# Reshaping a minibinder against a ribonucleotide reductase activator

Our starting design was a three-helix minibinder of 66 residues, lying against surface loops of its target, the anaerobic ribonucleoside-triphosphate reductase-activating protein from Bacillota.

The starting design: NKEKLRKIFKEHIELAKKAGYPELFELWEKVSDSLLKTDESSPMFEHLEKIYDKIIEKAKEVAKEQ

The target: MSKTLRLAGILPNSIVDGPGVRMVVFVQGCEHKCLGCHNPDTHPLDGGYEMSVDALVDMMEENRLIDGVTLSGGEPMLQPAALASFARQARIYGHSVWCYTGFTLESLLEENNSDRMALLSQVDVLVDGRFVLAKKTLSMPFVGSSNQRILDVPASLKQKAPVLWNGE

Backbone model:
Amino acid sequence: MSKTLRLAGILPNSIVDGPGVRMVVFVQGCEHKCLGCHNPDTHPLDGGYEMSVDALVDMMEENRLIDGVTLSGGEPMLQPAALASFARQARIYGHSVWCYTGFTLESLLEENNSDRMALLSQVDVLVDGRFVLAKKTLSMPFVGSSNQRILDVPASLKQKAPVLWNGE
Amino acid sequence: NKEKLRKIFKEHIELAKKAGYPELFELWEKVSDSLLKTDESSPMFEHLEKIYDKIIEKAKEVAKEQ
Repeated sequence: MSKTLRLAGILPNSIVDGPGVRMVVFVQGCEHKCLGCHNPDTHPLDGGYEMSVDALVDMMEENRLIDGVTLSGGEPMLQPAALASFARQARIYGHSVWCYTGFTLESLLEENNSDRMALLSQVDVLVDGRFVLAKKTLSMPFVGSSNQRILDVPASLKQKAPVLWNGE
Repeated sequence: NKEKLRKIFKEHIELAKKAGYPELFELWEKVSDSLLKTDESSPMFEHLEKIYDKIIEKAKEVAKEQ
């Protein structure tokens, strides 16, 4: 049976959630409780709607304008097995994969959860860290607050330490 | 510099419309509007310019098929 995702929504052609034009998957559910969160409606774990990974892949493949997919929401690390399946298909199709998380890379590596690590292995760029309202910034592309980092995931996994993305 | 952008957009609007599918024109409109609202010194401006150039290339490619 195909895996399913609980989603808050899909933005088919975003120009603000990573490089190029991206299909953004907003997953449902988040427990980070960030003050001033940009997506508060995504917090309830039982909100949103269900969609199969296969249906989401079909939507992605039908979109001729995108350069990649971005996993956002809520918290993608609450649904890591299904998102890993989607991200794998996106990469096979030739799309880059960006992921936003309120966790830090260091905490994900220390936890070493097999499903979350499987998701990370399919992600090209991770924007990690909680949104912190006191550090809100409008001058840094693709981050909401200056404490967040844009990380090269393959390089970071190889080094087992954060490696900043170089803009490629 | 916004005046130069508006001139460029006027030159491309018919090409974007003629490219033959509404999603491309909607994207062109979104990127054009964002460029007008974004500080030219911002890294986001360069990001948006790259998307704009790809849209125009795609529109020209589709127009050639006709």

Every structure here was predicted, and every verdict on binding was computed from the modelled interface, not measured.

Let us begin at target Ile15. Binder Lys30 and Val31 on helix 2, and Leu48 and Ile51 on helix 3, gathered around its side chain, while binder His47 hydrogen-bonded to its backbone. On one flank, binder Tyr21 and Leu27 met target Leu65, and binder Lys54 formed a salt bridge with target Asp67. On the other, binder Pro43 and Met44 rested against target Pro141.

Each step made substitutions in the current lead, the best binder so far, and they were carried forward only if the prediction improved.

## 1. L48F

With L48F, in helix 3, predicted affinity rose. Leucine had reached only target Ile15, whereas the phenylalanine ring covered both Ile15 and Val16, plausibly burying more hydrophobic surface. Farther away, binder Tyr21 gained contact with target Arg64. This design became the current lead.

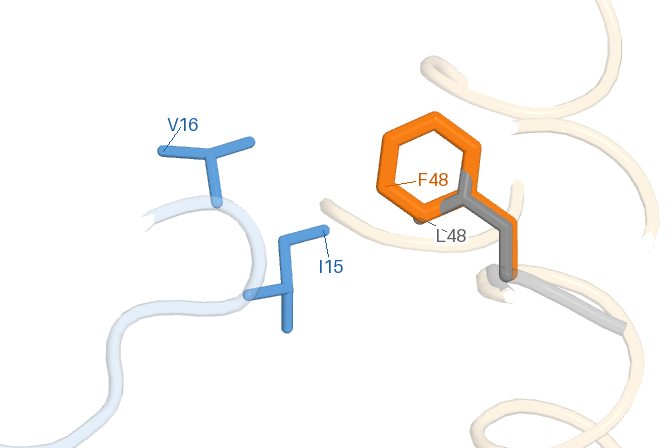
L48F beside target Ile15 and Val16, with the old side chain in gray, the new one in orange and target residues in blue. These views use one predicted model apiece and draw its polar contacts as dashes; a bond that most other predictions lack is treated as absent in the text.

## 2. K30N, F48I, K54R

Together, K30N, F48I and K54R made a far poorer predicted binder. The shorter Asn30 lost lysine's hydrogen bond to the backbone of target Asn13 and only grazed Ile15. Binder Ile48 gave up target Val16, while Arg54 preserved the salt bridge. Thinner coverage of the hydrophobic patch is a likely cause, though we cannot blame one substitution.

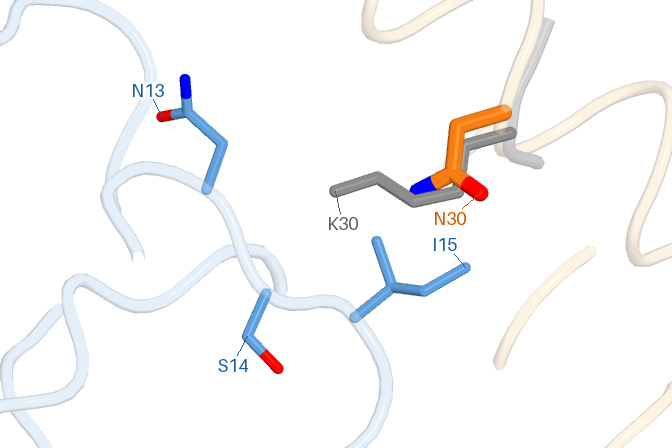
K30N next to target Asn13, Ser14 and Ile15.

## 3. L27D, I51V, K54R

This step combined L27D, I51V and K54R, and predicted affinity fell steeply. The binder could no longer be placed reliably, so we must reason from the old contacts. Aspartate put a charge where leucine had met target Val21 and Leu65, and valine shortened the side chain facing target Ile15 and Gly20. Either could have undermined nonpolar packing.

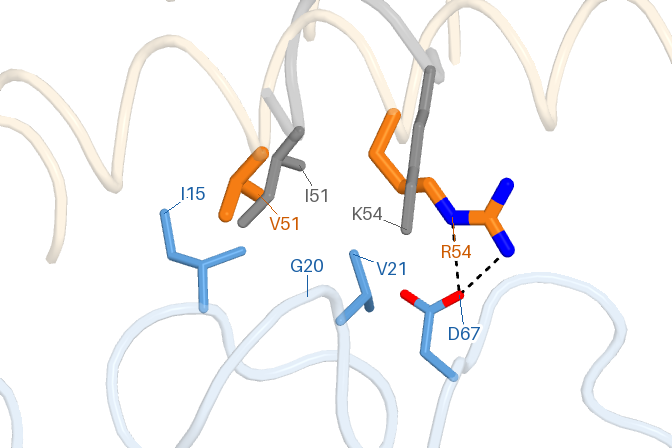
I51V and K54R with target Ile15, Gly20, Val21 and Asp67.

## 4. E23M, P43D, M44L

After E23M, P43D and M44L, predicted binding was greatly reduced, and no trustworthy arrangement emerged. At the start of binder helix 3, Pro43 and Met44 had lain against target Pro141, with methionine also reaching Phe142. A carboxylate and a branched side chain may have fitted those rings poorly. Binder Glu23 had only brushed target Leu65.

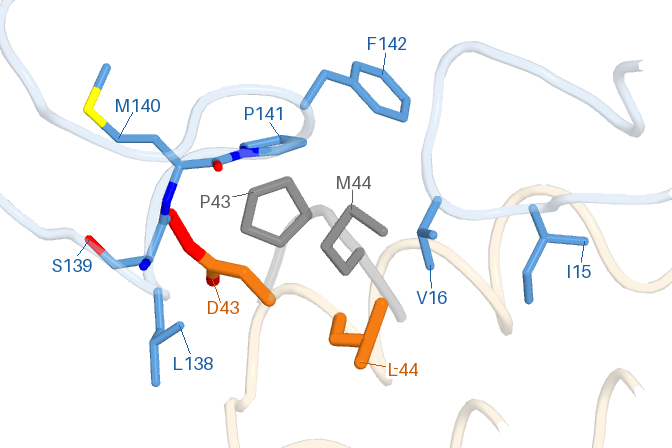
M44L and P43D near target Ile15, Val16 and the loop from Leu138 to Phe142.

## 5. I8M, S42H, V62I

The substitutions I8M, S42H and V62I gave a better predicted binder. None of the old residues had consistently touched the target. Now His42, in the loop before helix 3, hydrogen-bonded to the backbone of target Leu138 and leaned on Ser139. At the helix's far end, binder Ile62 met target Arg64, which also gained a salt bridge from binder Glu65. Met8 stayed outside the interface. Longer side chains seem to have extended both edges, but their contributions were not separated. All three entered the current lead.

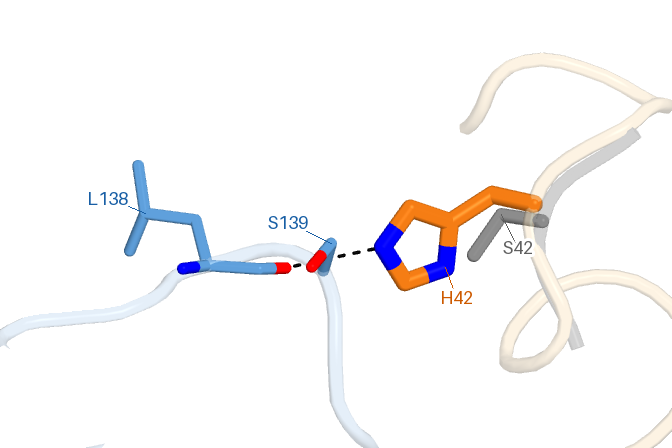
S42H alongside target Leu138 and Ser139.

## 6. S34T

S34T, in helix 2, left predicted binding essentially unchanged. Serine had skimmed target Ile15, and threonine, with its extra methyl group, settled against it. That added contact brought no clear benefit, so the current lead kept serine.

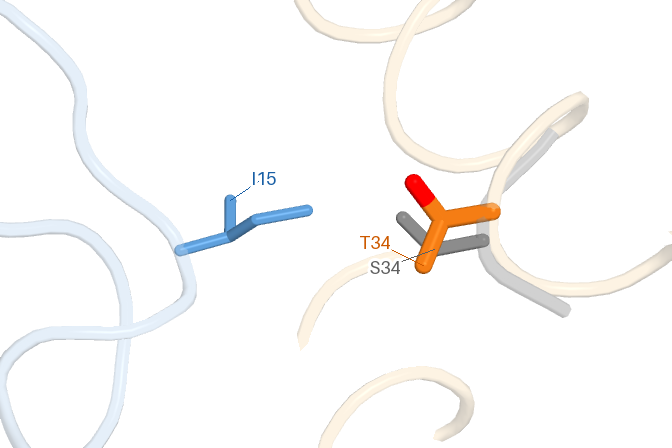
S34T beside target Ile15.

## 7. L27N, F48P, E65P

With L27N, F48P and E65P, predicted affinity fell sharply, and the binder's placement became uncertain. The old side chains had covered target Val21, Leu65, Ile15 and Val16 and paired with Arg64. Besides removing them, this step put two prolines into helix 3. Proline lacks the backbone hydrogen that a helix uses, so the fold may have suffered too.

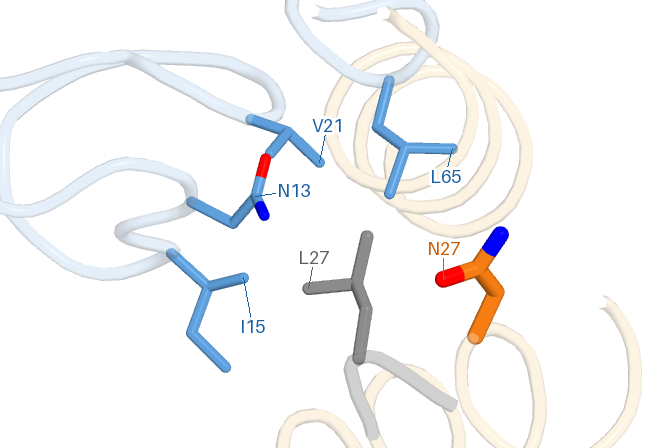
L27N, overlaid on the earlier design's pose, with target Asn13, Ile15, Val21 and Leu65.

## 8. K30L

On its own, K30L in helix 2 reduced predicted binding. Leucine maintained contact with target Ile15 but could not supply lysine's hydrogen bond to the Asn13 backbone. Across the interface, binder His42 let go of target Leu138 and Ser139, although binder Pro43 picked up Ser139 and Met44 reached target Val16. In this background, the losses apparently outweighed the gains.

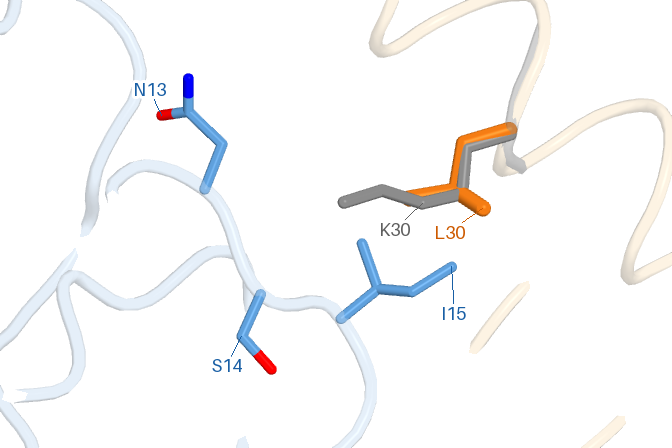
K30L with target Asn13, Ser14 and Ile15.

## 9. Y21R, L24F, K58F

Combining Y21R, L24F and K58F produced a poorer predicted binder. Tyr21, in the binder's first loop, had lain against target Arg64 and Leu65 and hydrogen-bonded to the Arg64 backbone. Arginine instead brought a positive charge close to Arg64, and binder Ile62 and Glu65 lost their hold on it. Repulsion is a reasonable suspect, since both phenylalanines met target Leu65 much as their predecessors had.

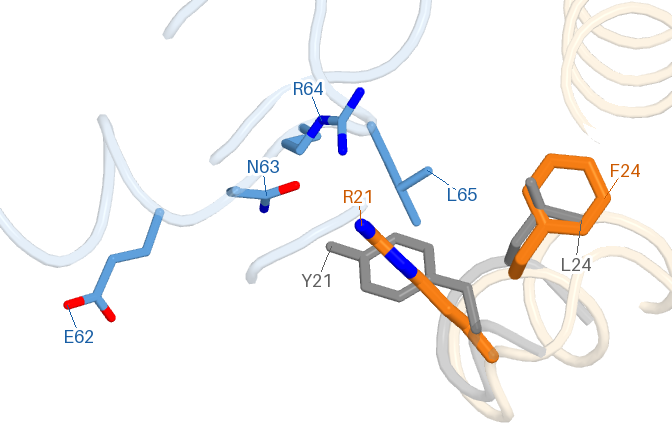
Y21R and L24F facing target Glu62, Asn63, Arg64 and Leu65.

## 10. E23A, L27P, K30R

Next came E23A, L27P and K30R, all in helix 2, and predicted binding was severely reduced. There was no dependable complex to inspect. Proline may have distorted the helix while removing leucine's contacts with target Val21 and Leu65. As in steps 3 and 7, however, binder Leu27 was not changed alone.

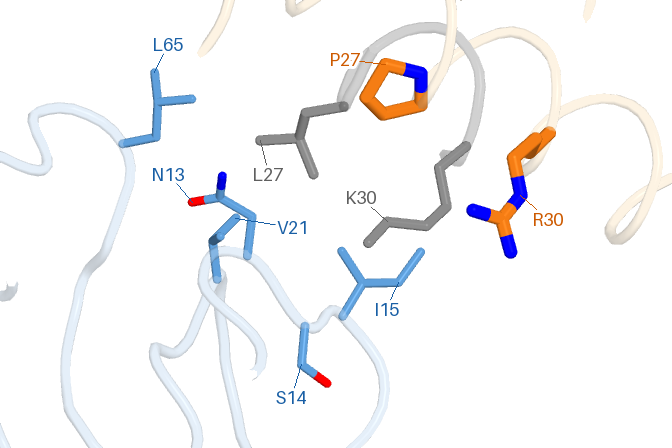
L27P and K30R, superimposed on the earlier design's pose, near target Asn13, Ile15, Val21 and Leu65.

## 11. K30A, P43R, F48L

K30A, P43R and F48L yielded a much poorer predicted binder. Ala30 lost target Asn13 and Ile15, Leu48 scarcely reached Ile15, and Arg43 only skirted target Ser139 and Pro141. Binder Leu27 also parted from target Leu65, and binder His42 lost its contacts. Two smaller side chains at the centre and a flexible charge at the edge seem to have loosened the whole interface.

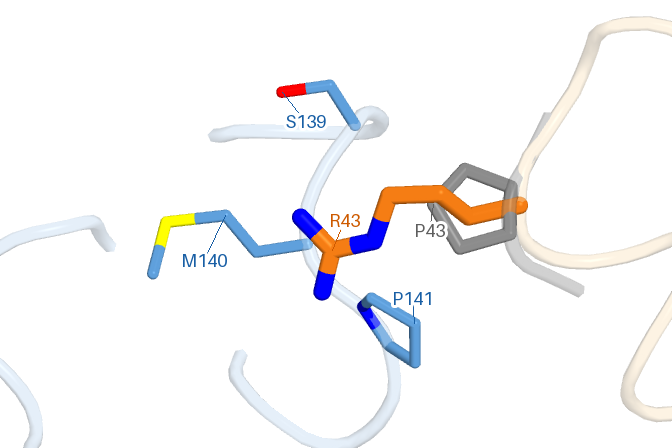
P43R beside target Ser139, Met140 and Pro141.

## 12. E23P, K30L, E61G

With E23P, K30L and E61G, predicted binding was about the same. Leu30 again kept target Ile15 without the Asn13 hydrogen bond. Pro23 remained marginal, Gly61 stayed off the target, and binder Lys58 moved onto target Leu65. The companion substitutions apparently offset the cost of K30L, but the current lead stood.

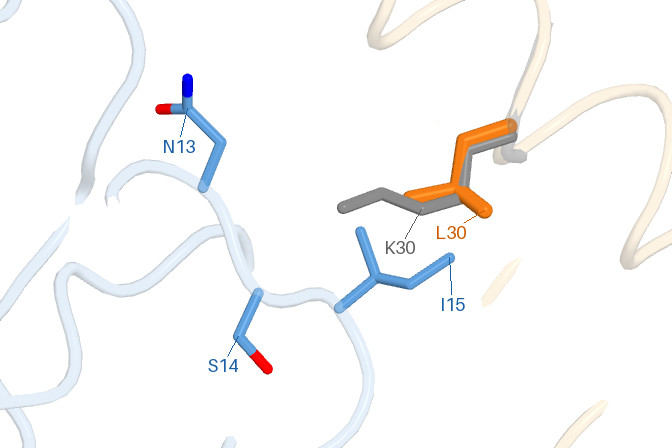
K30L near target Asn13, Ser14 and Ile15.

## 13. Y21D, K58M, E65A

Y21D, K58M and E65A left predicted affinity roughly level and were not kept. Asp21 and Ala65 disengaged from the target, and binder Ile62 lost target Arg64. Meanwhile Met58, in helix 3, nestled against target Leu65, which lysine had hardly reached. Either that hydrophobic contact compensated, or the Arg64 contacts mattered less than they appeared to.

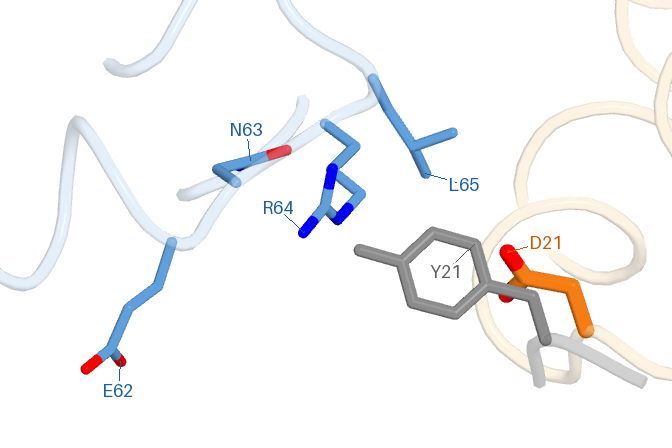
Y21D opposite the target stretch from Glu62 to Leu65.

## 14. I13R, E23P, K30L

With I13R, E23P and K30L, predicted binding was improved, and all three joined the current lead. The contacts do not explain why. Arg13, in helix 1, made no lasting contact; Pro23, like glutamate before it, only brushed target Asn13 and Leu65; and Leu30 kept target Ile15 while losing the hydrogen bond. Notice that K30L had now accompanied three different outcomes, depending on what changed with it.

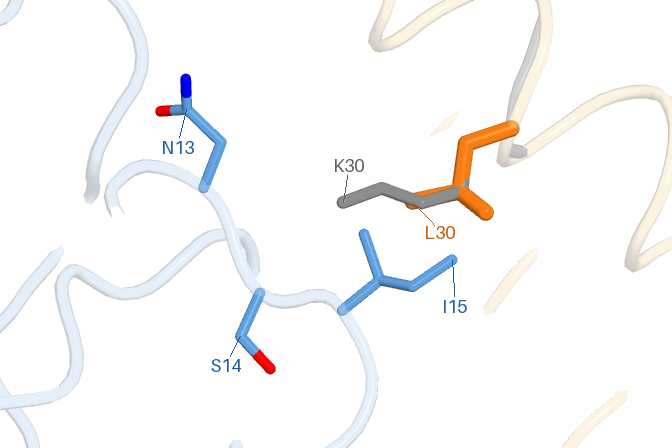
K30L alongside target Asn13, Ser14 and Ile15.

## 15. L30T, H47Y, I62Y

After L30T, H47Y and I62Y, predicted affinity fell. Tyr47, in helix 3, retained target Pro19 and Phe142 and added Pro141, but lacked histidine's hydrogen bond to the Ile15 backbone. Thr30 largely withdrew from Ile15, while Tyr62 still met target Arg64. A looser grip around Ile15 may account for the decline.

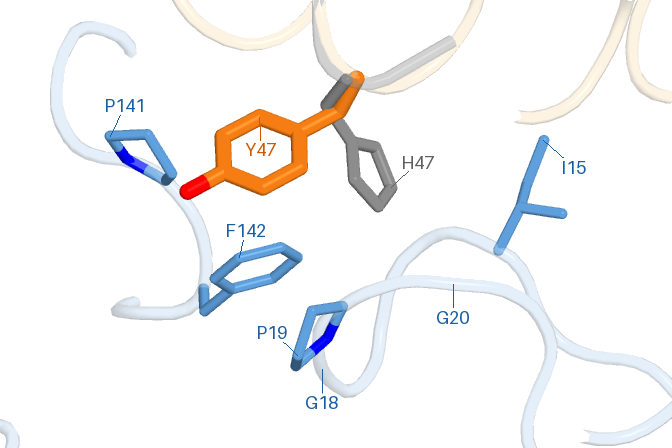
H47Y among target Ile15, Pro19, Pro141 and Phe142.

## 16. H47M, K54N, K58E

The helix 3 substitutions H47M, K54N and K58E reduced predicted binding. Met47 touched target Pro141 and Phe142 but lost Pro19 and the Ile15 hydrogen bond. Asn54 gave up the salt bridge to target Asp67, and binder Tyr21 lost its hydrogen bond. A new salt bridge from Glu58 to target Arg64, and contact between binder Ile51 and target Val21, evidently could not make up the difference.

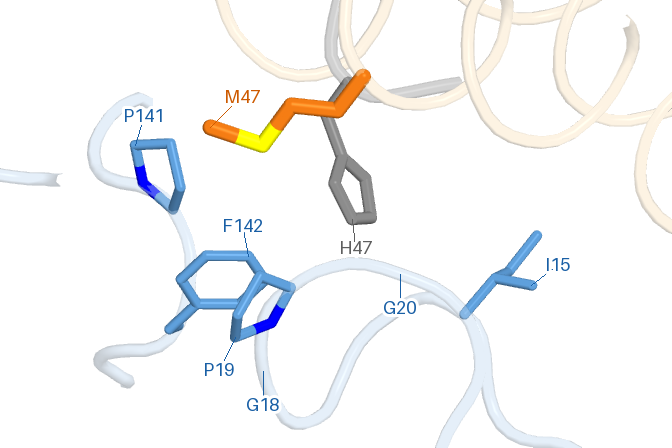
H47M with target Ile15, Pro19, Pro141 and Phe142.

## 17. Y21W, S34A, I51F

Y21W, S34A and I51F made a far poorer predicted binder, with no reliable docking position. Binder Ile51 had sat against target Ile15 and Gly20, close to the backbone, where a phenyl ring might not fit. Tryptophan also added bulk near target Arg64 and Leu65, while alanine removed a hydroxyl near Ile15. Crowding is plausible but unproven.

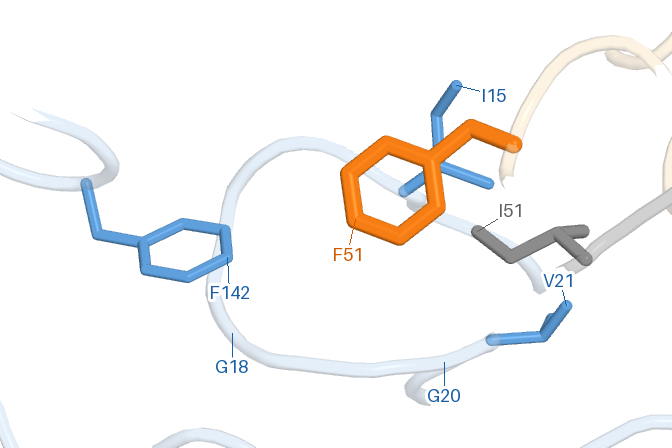
I51F near target Ile15, Gly18, Gly20, Val21 and Phe142.

## 18. L24M, P43Q, F48W

When L24M, P43Q and F48W were introduced, predicted affinity fell a long way. The complex was too uncertain for us to read new contacts. Tryptophan may have overfilled the space beside target Ile15 and Val16, but the substitutions facing target Leu65 and Pro141 could equally have contributed.

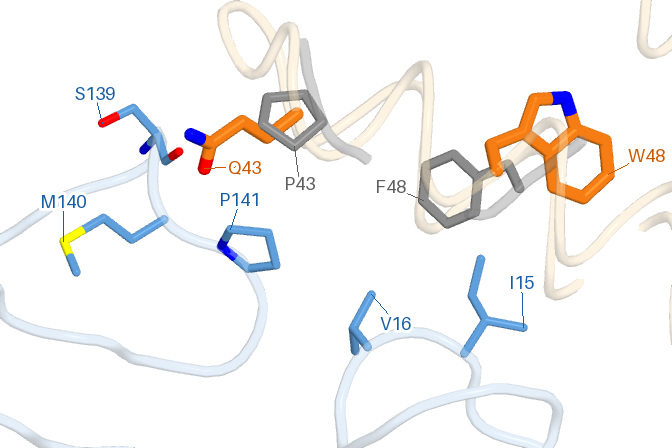
F48W and P43Q with target Ile15, Val16, Ser139, Met140 and Pro141.

## 19. S34D

With S34D alone, predicted binding was reduced. Both side chains only grazed target Ile15, so the contacts offer no direct explanation. Since neutral threonine had been tolerated earlier, the cost may have come from placing a charge beside a hydrophobic patch.

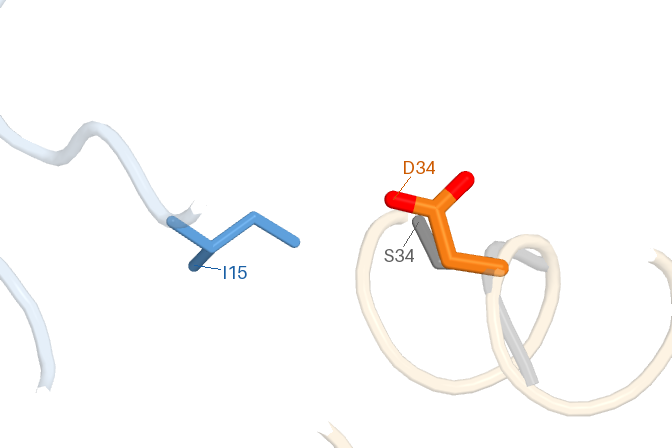
S34D next to target Ile15.

## The resulting design

The best design came from step 14 and carried I8M, I13R, E23P, K30L, S42H, L48F and V62I. It was a far better predicted binder than the starting design, with a confidently modelled interface.

Its sequence: NKEKLRKMFKEHRELAKKAGYPPLFELWELVSDSLLKTDESHPMFEHFEKIYDKIIEKAKEIAKEQ

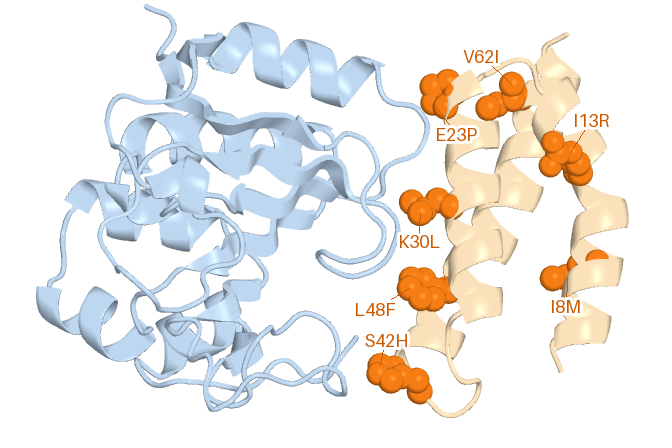
The whole final complex, with the target in pale blue, the binder in pale orange and side chains that differ from the start as orange spheres.

## What this target wants

So what do the predictions favor? First, a fitted hydrophobic surface around target Ile15 and Val16, supplied here by binder Leu30, Val31, Met44, Phe48 and Ile51. Phenylalanine at 48 has the clearest support, because it improved predicted binding on its own. Leucine at 30 was favored only in combination.

Second, they favor nonpolar flanks: binder Leu24 and Leu27 over target Leu65, with Leu27 also reaching Val21, and binder Pro43 and Met44 against target Pro141.

Third, they favor well-placed polar partners: binder His47 and His42 for the backbones of target Ile15 and Leu138, and a positive charge at binder position 54 for target Asp67. That evidence came from combined substitutions. The contacts of binder Tyr21, Ile62 and Glu65 with target Arg64 looked more negotiable.

The predictions disfavor aspartate at binder position 34. Less certainly, they argue against positive charge beside target Arg64, polar residues or proline at binder position 27, and shrinking or enlarging binder Phe48 and Ile51.